# Side-chain replacements in a minibinder against an Ignavibacteria acid phosphatase

The target is an acid phosphatase from Ignavibacteria: MNKSISLIPYLILFTLLGCTSEIINMDTAREQVGNYYESGTYTKEVEQIINETLNELSNKILSENSTVVFDVDDTALSSYEYTSSIGFGFNNQTWKQWMLDEKLTAILQVKKLYDWLIAKNVHVIFLTGRRSDECDATYNNLIKEGYTTFDTLICRPNLQSKTDAADYKPTQRKALTEKGFDIIACIGDQWSDMEGEYTGMKVKLPNYLYLID

The starting design is a 68-residue minibinder: MEEFIEAFLDEHDGEPNIFQMLAAFQQYRALEGLDGDDDDDEDLAEQFMEFLRAMERVQERRYERRNR

The two are predicted to dock like this:
């Protein structure tokens, strides 16, 4: 007898979870995610990815136009302290205030890559999904955390629709390429950071706090 | 496991937070008949992390399909 696992049972069960949800052990979830981030496992995984990236870039012939594009959140700057401070939930108002208070800290392994790029005179560009009204605070937070030299910080327009989200980063990278930037790598924590063309080498960092699919 | 995760991501707009991912893990365990096990907290924690890593693999596969 075939045990058919169809989408319909999964769809029905997802709908019913909100009504029949059993015990969600939030302490277990917080402890496991906390251990991943605080035990050294996250740091080791990011370090391994960054070291591989440095090795690949060391083998490239760099030009005066060579450019690396970084995402900001959970790439250059960590949201972990915010997320842990509110028990691994999320609240739009407190998150926005955390950003405006410039409280994110550098992800040190990513900062190591940034420092190497600056020492090699590679252009650095930050391309973030953060909105225009958060851009000044984002700039200040990057500076505070030692990202003191870069060509530009590109923030998402406040009035951009959700439908335009998938096109936002590819459109910006195309525009940079047309201006003469040679994008040799794109660093991000979500696959959407590398959607489309003009990425160079795609460097995906882990993120277990949230997903953007 | 990964078939379940595909269905989960299809039902969400692709932006689940950690609470929604934990709920999915518990639903997966129930569907597989694992929710009655005598697993201790450490075993459950390891299983949840494995589920999150599988979710990341499924995300990569979905990304590759979109960018072929």
């Amino acid at each position: 007898m075939n045990k058919s696992i169809s989408l319909i049972p999964y769809l029905i069960l997802f709908t019913l979870l909100g009504c029949t949800s059993e015990i969600i052990n939030m302490d277990t979830a917080r402890e496991q995610v906390g251990n991943y981030y605080e035990s050294g496992t996250y740091t080791k995984e990011v370090e391994q990815i960054i070291n591989e990236t440095l090795n690949e870039l060391s083998n490239k012939i760099l030009s005066e136009n060579s450019t690396v594009v970084f995402d900001v959140d959970d790439t250059a700057l960590s949201s972990y302290e915010y997320t842990s401070s509110i028990g691994f939930g999320f609240n739009n108002q407190t998150w926005k205030q955390w950003m405006l208070d410039e409280k994110l800290t550098a992800i040190l392994q990513v900062k190591k890559l940034y420092d190497w790029l600056i020492a090699k005179n590679v252009h650095v560009i930050f391309l973030t999904g953060r909105r225009s009204d958060e851009c000044d605070a984002t700039y200040n937070n990057l500076i505070k955390e030692g990202y003191t030299t870069f060509d530009t910080l590109i923030c998402r327009p406040n009035l951009q629709s959700k439908t335009d989200a998938a096109d936002y980063k590819p459109t910006q990278r195309k525009a940079l390429t047309e201006k003469g930037f040679d994008i040799i790598a794109c660093i991000g924590d979500q696959w959407s950071d590398m959607e489309g063309e003009y990425t160079g080498m795609k460097v995906k960092l882990p993120n277990y706090l949230y997903l953007i699919d | 496991m990964e078939e379940f995760i595909e269905a989960f991501l299809d039902e969400h707009d692709g932006e689940p937070n950690i609470f929604q991912m934990l709920a999915a893990f518990q639903q997966y365990r129930a569907l597989e008949g694992l929710d009655g096990d005598d697993d201790d907290d450490e075993d459950l924690a390891e299983q949840f992390m494995e589920f999150l890593r599988a979710m990341e693999r499924v995300q990569e596969r979905r990304y590759e399909r979109r960018n072929r």

The binder's first helix begins against the target's Tyr10 and Phe14, and the following loop runs beside target Leu211 and Ile212. The second helix meets a largely hydrophobic surface around target Met26, Val33 and Phe88. The third extends from target Gln32 and Tyr208 to Trp191 and Glu195.

All structures and outcomes here are computed, and none rests on measurement. Each variant is compared with the baseline, the best design up to that point.

## Glu15 to Gln

Consider Gln in place of the binder's Glu15, a loop residue resting on target Ile212. Predicted affinity is essentially neither raised nor lowered, so the baseline stands. Gln keeps the contact, suggesting that it does not need a negative charge.

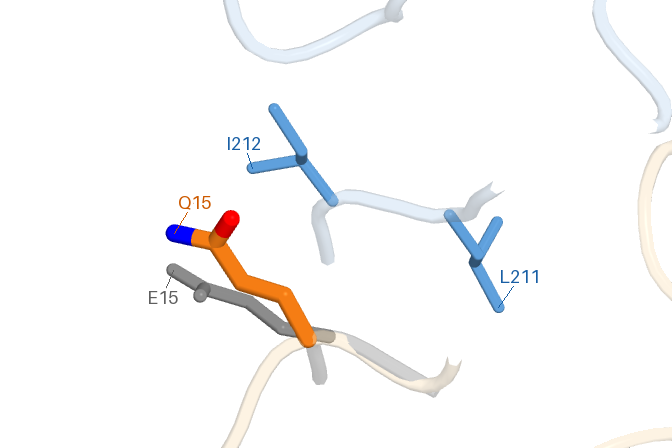
Glu15 to Gln beside target Leu211 and Ile212, with the old side chain gray, the new one orange and target residues blue. Each close-up shows one of several predicted models, with close polar atoms joined by dashes; the text follows the consensus of the predictions, so the two can differ.

## Pro16 to Leu

Binder Pro16, in the same loop, lies against target Leu211 and shares a backbone hydrogen bond with it. Leu here greatly helps predicted binding, and the variant becomes the baseline. Leu16 keeps both interactions, while binder Glu15 gains target Tyr210. Removing proline's ring may let the loop settle more favorably, though the contacts alone hardly explain so large a gain.

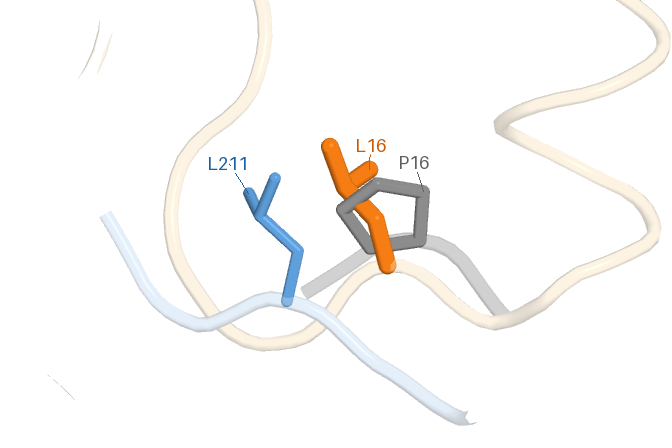
Pro16 to Leu beside target Leu211.

## Ile18 to Phe

Ile18, in the binder's second helix, touches target Val33, Phe88 and Leu209. When Phe is introduced, modelled binding improves, and the replacement is carried forward. The ring retains Val33 and Phe88 and reaches target Ala29 and Arg30, while the backbone hydrogen-bonds to Leu209. A broad, nonpolar ring probably fills this site more completely.

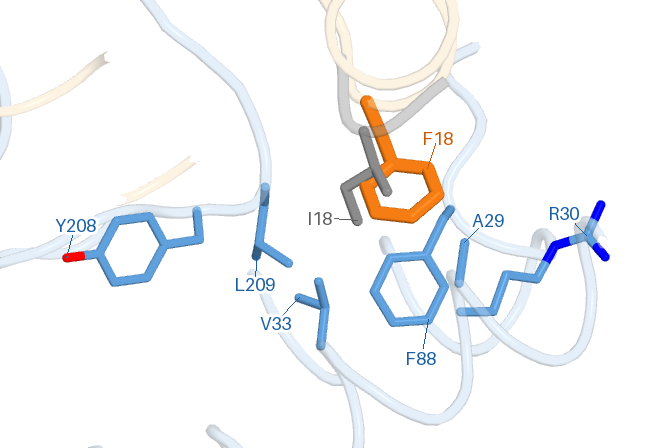
Ile18 to Phe among target Ala29, Arg30, Val33, Phe88 and Leu209.

## Asp38 to Gln

Asp38, in the binder's acidic loop, has no persistent target contact. Predicted affinity after its replacement by Gln stands about level with the baseline, which is retained. Gln also finds no partner, and a new contact between binder Leu44 and target Glu22 brings no evident benefit.

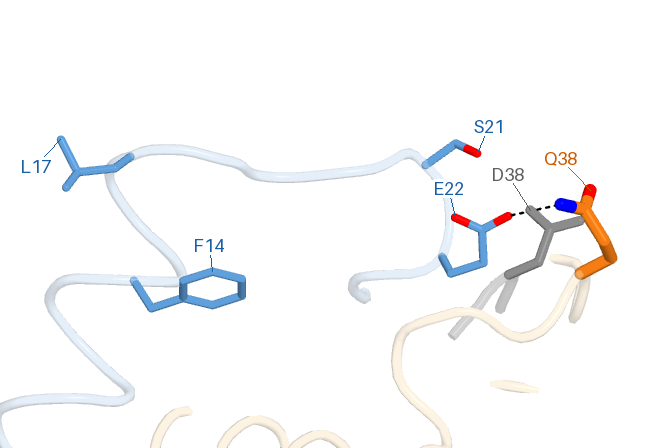
Asp38 to Gln, with target Leu17, Ser21 and Glu22.

## Asp35 to Leu

Binder Asp35, in the same loop, only grazes target Glu22. The expected effect of Leu is that binding gets neither stronger nor weaker, and Asp stays. Leu finds no lasting contact, so its hydrophobicity probably goes unused. Binder Leu22 and Gln26 lose target Ile24 without apparent cost.

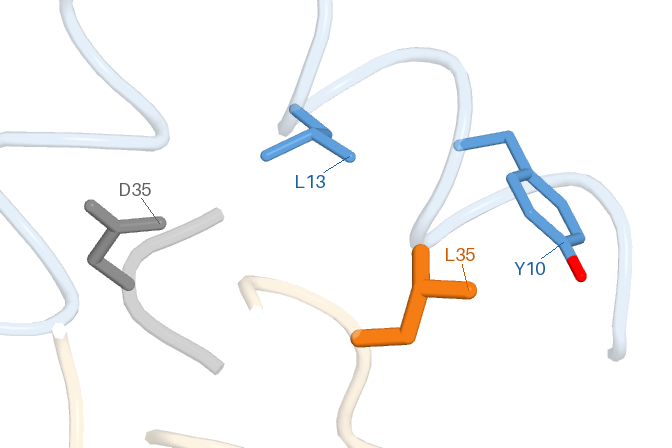
Asp35 to Leu, with the old binder laid onto the new pose and target Tyr10 and Leu13 drawn.

## Glu15 to Ser

Consider Ser in place of binder Glu15, which leans on target Ile212. Computed affinity is about the same, and Glu is kept. Ser merely brushes target Leu211 and Ile212, implying that a long side chain contributes little here.

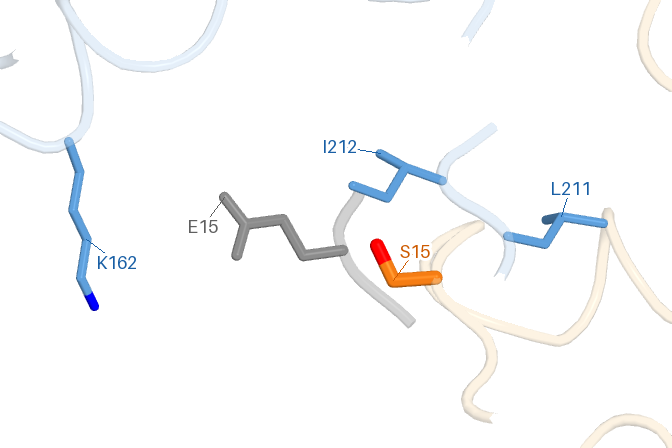
Glu15 to Ser near target Leu211 and Ile212.

## Gly14 to Leu, Glu15 to Thr and Ala45 to Tyr

This variant puts Leu at binder Gly14, which skims target Leu211 to Asp213, Thr at Glu15, which touches Ile212, and Tyr at third-helix Ala45, which touches Gln32. The combination badly hurts predicted binding and is dropped.

Leu14 forms a backbone hydrogen bond with target Asp213, while Thr15 barely reaches the target. Tyr45 contacts target Thr28 and Gln32 and hydrogen-bonds to the backbone of Asn25. These additions do not explain the loss. Strain from replacing a flexible glycine or crowding by Tyr is possible, but neither is tested alone.

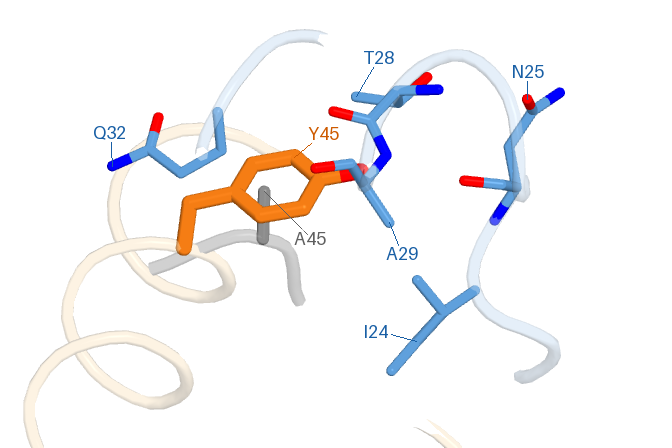
Ala45 to Tyr beside target Asn25, Thr28 and Gln32.

## Gln26 to Trp

Gln26, in the binder's second helix, lies on target Ile24. When Trp is introduced, predicted binding is left essentially unchanged, as is the baseline. Trp contacts target Phe14 instead, and binder Leu22 shifts from target Ile24 to Met26. The larger ring seems only to trade one contact for another.

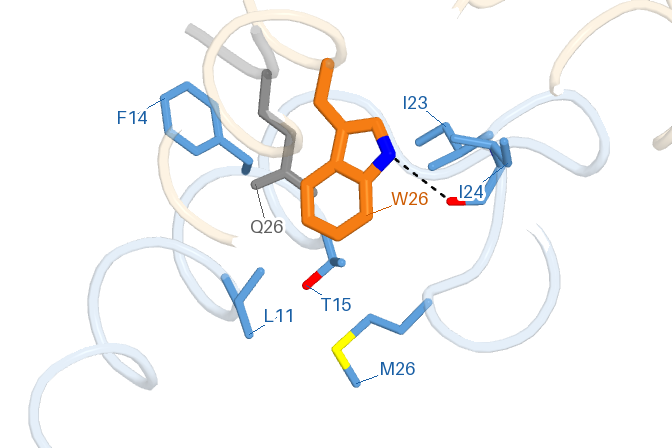
Gln26 to Trp near target Phe14, Ile24 and Met26.

## Asp39 to Leu, Met49 to Phe and Gln59 to Ala

Binder Asp39, a loop residue without a steady partner, becomes Leu. In the third helix, Phe replaces Met49, which touches target Gln32, Tyr36 and Tyr208. Ala replaces Gln59, which rests on target Leu211 and hydrogen-bonds to the backbone of Ile212. Predicted affinity stands above the baseline, and all three replacements are carried forward.

Leu39 remains unengaged, Ala59 gives up the hydrogen bond, and Phe49 keeps methionine's partners. Binder Asp41 and Ala45 gain target Asn25 and Thr28, respectively. A rigid ring may suit the two target tyrosines, but the credit cannot be assigned to any one replacement.

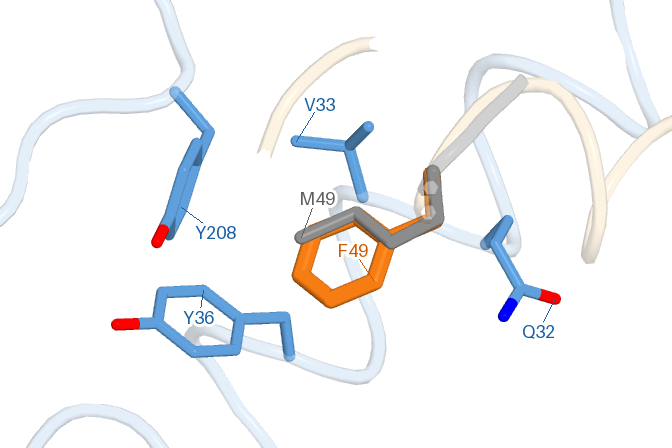
Met49 to Phe among target Gln32, Val33, Tyr36 and Tyr208.

## Tyr63 to Phe

Tyr63, late in the binder's third helix, lies against target Trp191, Met194 and Lys202 and hydrogen-bonds to the Met194 backbone. With Phe, binding is expected to be neither stronger nor weaker, so Tyr stays. Phe keeps the packing and adds target Glu195, suggesting that the hydroxyl is dispensable.

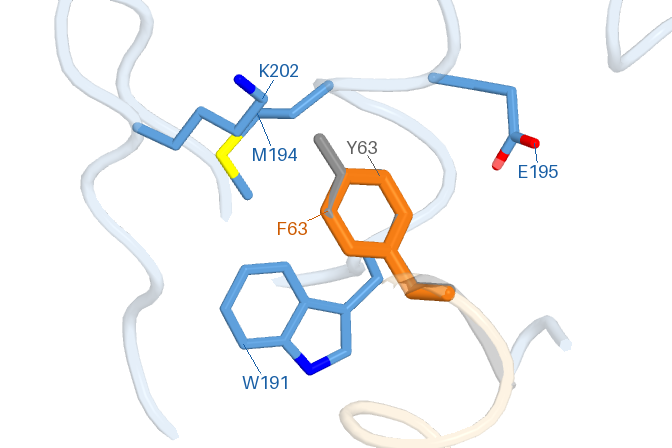
Tyr63 to Phe among target Trp191, Met194, Glu195 and Lys202.

## Asp35 to Glu, Phe49 to His and Ala59 to Gln

Consider Glu at binder Asp35, which now meets target Ser21 and Glu22, His at Phe49, which touches Gln32, Tyr36 and Tyr208, and Gln at Ala59, which has only glancing contacts. Predicted affinity is sharply lowered, and the baseline is retained.

Glu35 touches target Ser21 without the former hydrogen bond, and Gln59 recovers its earlier interactions. His49 hydrogen-bonds to target Gln32 but loses Tyr208. A smaller, polar ring may serve this aromatic site poorly, although the other replacements could contribute.

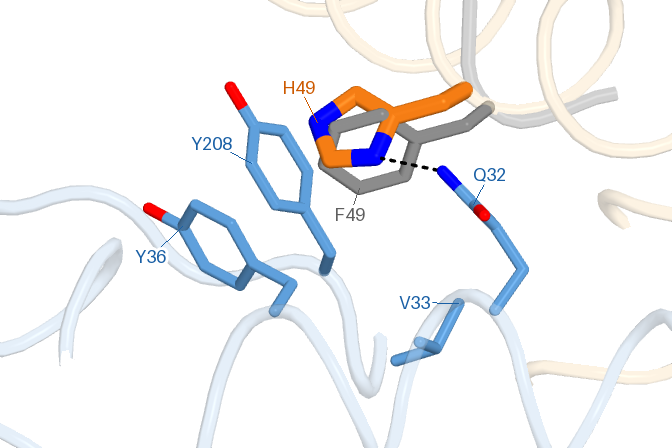
Phe49 to His, with target Gln32, Tyr36 and Tyr208.

## Glu56 to Ala

Glu56, in the binder's third helix, forms a salt bridge with target Lys204 and touches Tyr208. Ala makes little difference to modelled binding and is not adopted. It loses the bridge and only grazes target Trp191 and Tyr208. The ion pair may barely repay the cost of displacing water from its charges.

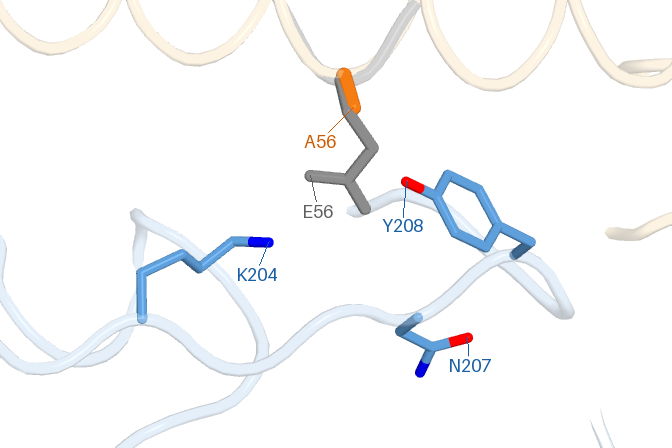
Glu56 to Ala near target Lys204, Asn207 and Tyr208.

## Phe18 to Tyr, Gln26 to Glu and Phe49 to Ile

Tyr replaces binder Phe18, seated among target Ala29, Arg30, Val33 and Phe88. Glu replaces Gln26, on target Ile24, and Ile replaces Phe49, against target Gln32, Tyr36 and Tyr208. When these are introduced together, predicted binding is greatly weakened, and none is kept.

Tyr18 hydrogen-bonds to the backbone of target Ala29 and Arg30, Glu26 scarcely touches target Met26, and Ile49 retains only Tyr208. Burying a hydroxyl at position 18 or thinning the packing at 49 could each be costly, but the effects cannot be separated.

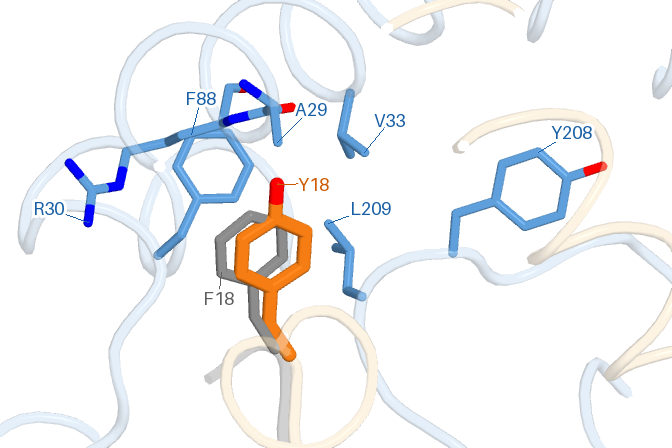
Phe18 to Tyr among target Ala29, Arg30, Val33, Phe88 and Leu209.

## Gly14 to Ala, Leu16 to Arg and Phe18 to Leu

Binder Gly14, skimming target Leu211 to Asp213, becomes Ala. Leu16, backbone-bonded to target Leu211, becomes Arg, and Phe18, against target Ala29, Arg30, Val33 and Phe88, becomes Leu. Computed affinity stands below the baseline, which is retained.

Ala14 gains a backbone hydrogen bond with target Asp213, and Arg16 preserves the one with Leu211. Leu18 loses Ala29 and Arg30. This fits a preference for the larger ring, though the loop replacements may share responsibility.

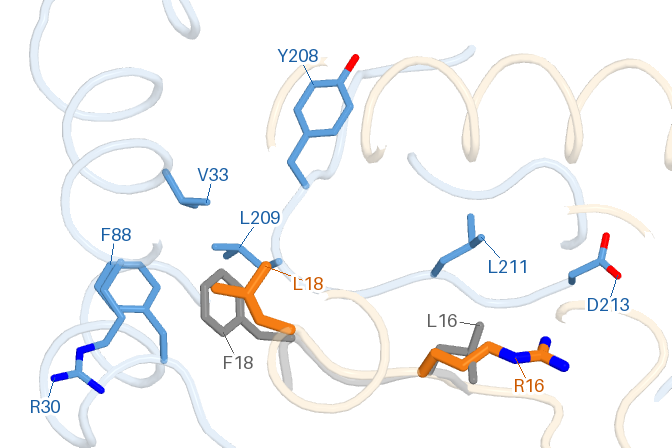
Phe18 to Leu and Leu16 to Arg, with target Arg30, Val33, Phe88, Leu209 and Leu211.

## Glu15 to Arg, Phe49 to Tyr and Arg66 to Gln

Arg replaces binder Glu15, on target Tyr210 and Ile212, and Tyr replaces Phe49, on target Gln32, Tyr36 and Tyr208. Gln replaces third-helix Arg66, which forms salt bridges with target Glu195 and Asp213. The predicted effect is weaker binding, and the variant is set aside.

Arg15 and Tyr49 keep their predecessors' partners, whereas Gln66 loses the bridges. Lost charge pairing is a plausible cause, but the new charge at 15 or hydroxyl at 49 could also matter.

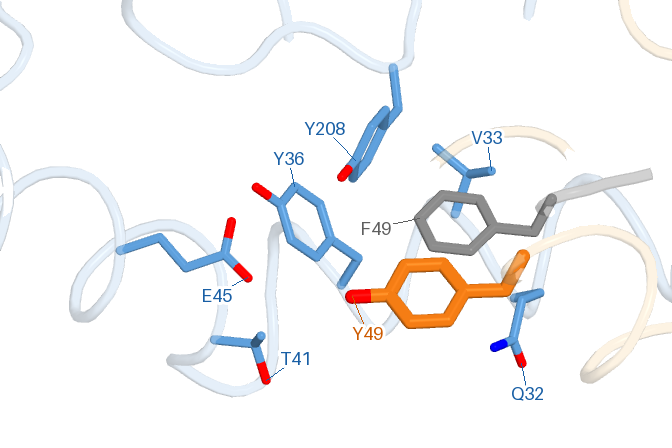
Phe49 to Tyr among target Gln32, Tyr36 and Tyr208.

## Tyr63 to Trp

Consider Trp in place of binder Tyr63, which lies on target Trp191, Met194 and Lys202. Predicted affinity is about the same, so Tyr remains. Trp keeps these partners, adds target Glu195 and hydrogen-bonds to the backbone of Trp191 as well as Met194. The site appears to accept different aromatic rings about equally.

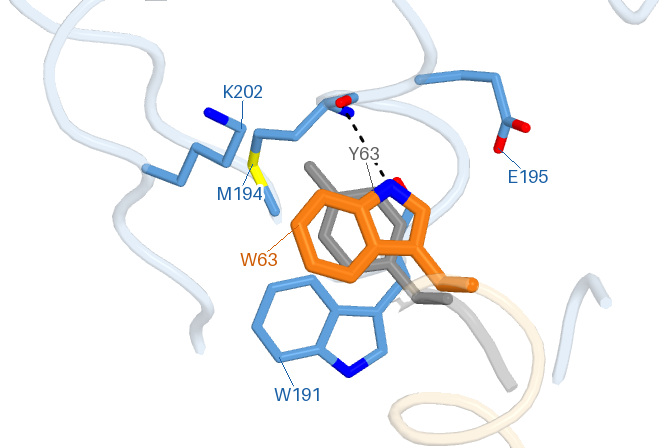
Tyr63 to Trp among target Trp191, Met194, Glu195 and Lys202.

## The resulting design and what the target favors

The best design carries Pro16 to Leu, Ile18 to Phe, Asp39 to Leu, Met49 to Phe and Gln59 to Ala. It is predicted to bind far better than the start, with a confidently modelled interface.

Its sequence is: MEEFIEAFLDEHDGELNFFQMLAAFQQYRALEGLDGDDLDDEDLAEQFFEFLRAMERVAERRYERRNR

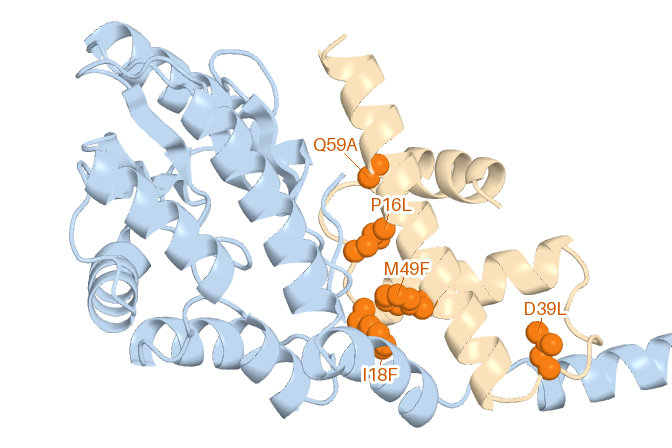
The whole final complex, with the target pale blue, the binder pale orange and side chains that differ from the start as orange spheres.

The predictions most clearly favor Leu over Pro at binder position 16, whose backbone pairs with target Leu211, and Phe at 18, against target Ala29, Arg30, Val33 and Phe88. Binder Phe19 and Leu22 extend this hydrophobic face over target Met26, although neither is varied. On evidence from combined replacements only, the predictions also favor Phe at 49, against target Tyr36 and Tyr208, and Arg at 66, beside target Glu195 and Asp213.

Binder position 63 accepts Tyr, Phe or Trp against target Trp191, and positions 15, 26, 35, 38 and 56 tolerate the single replacements tried. The changes to be wary of, each seen only in combination, are smaller or more polar residues at 18 and 49, replacement of Gly14, bulk at 45 and loss of charge at 66. Overall, the predictions favor well-fitted nonpolar side chains, and extra hydrogen bonds are no reliable guide to improvement.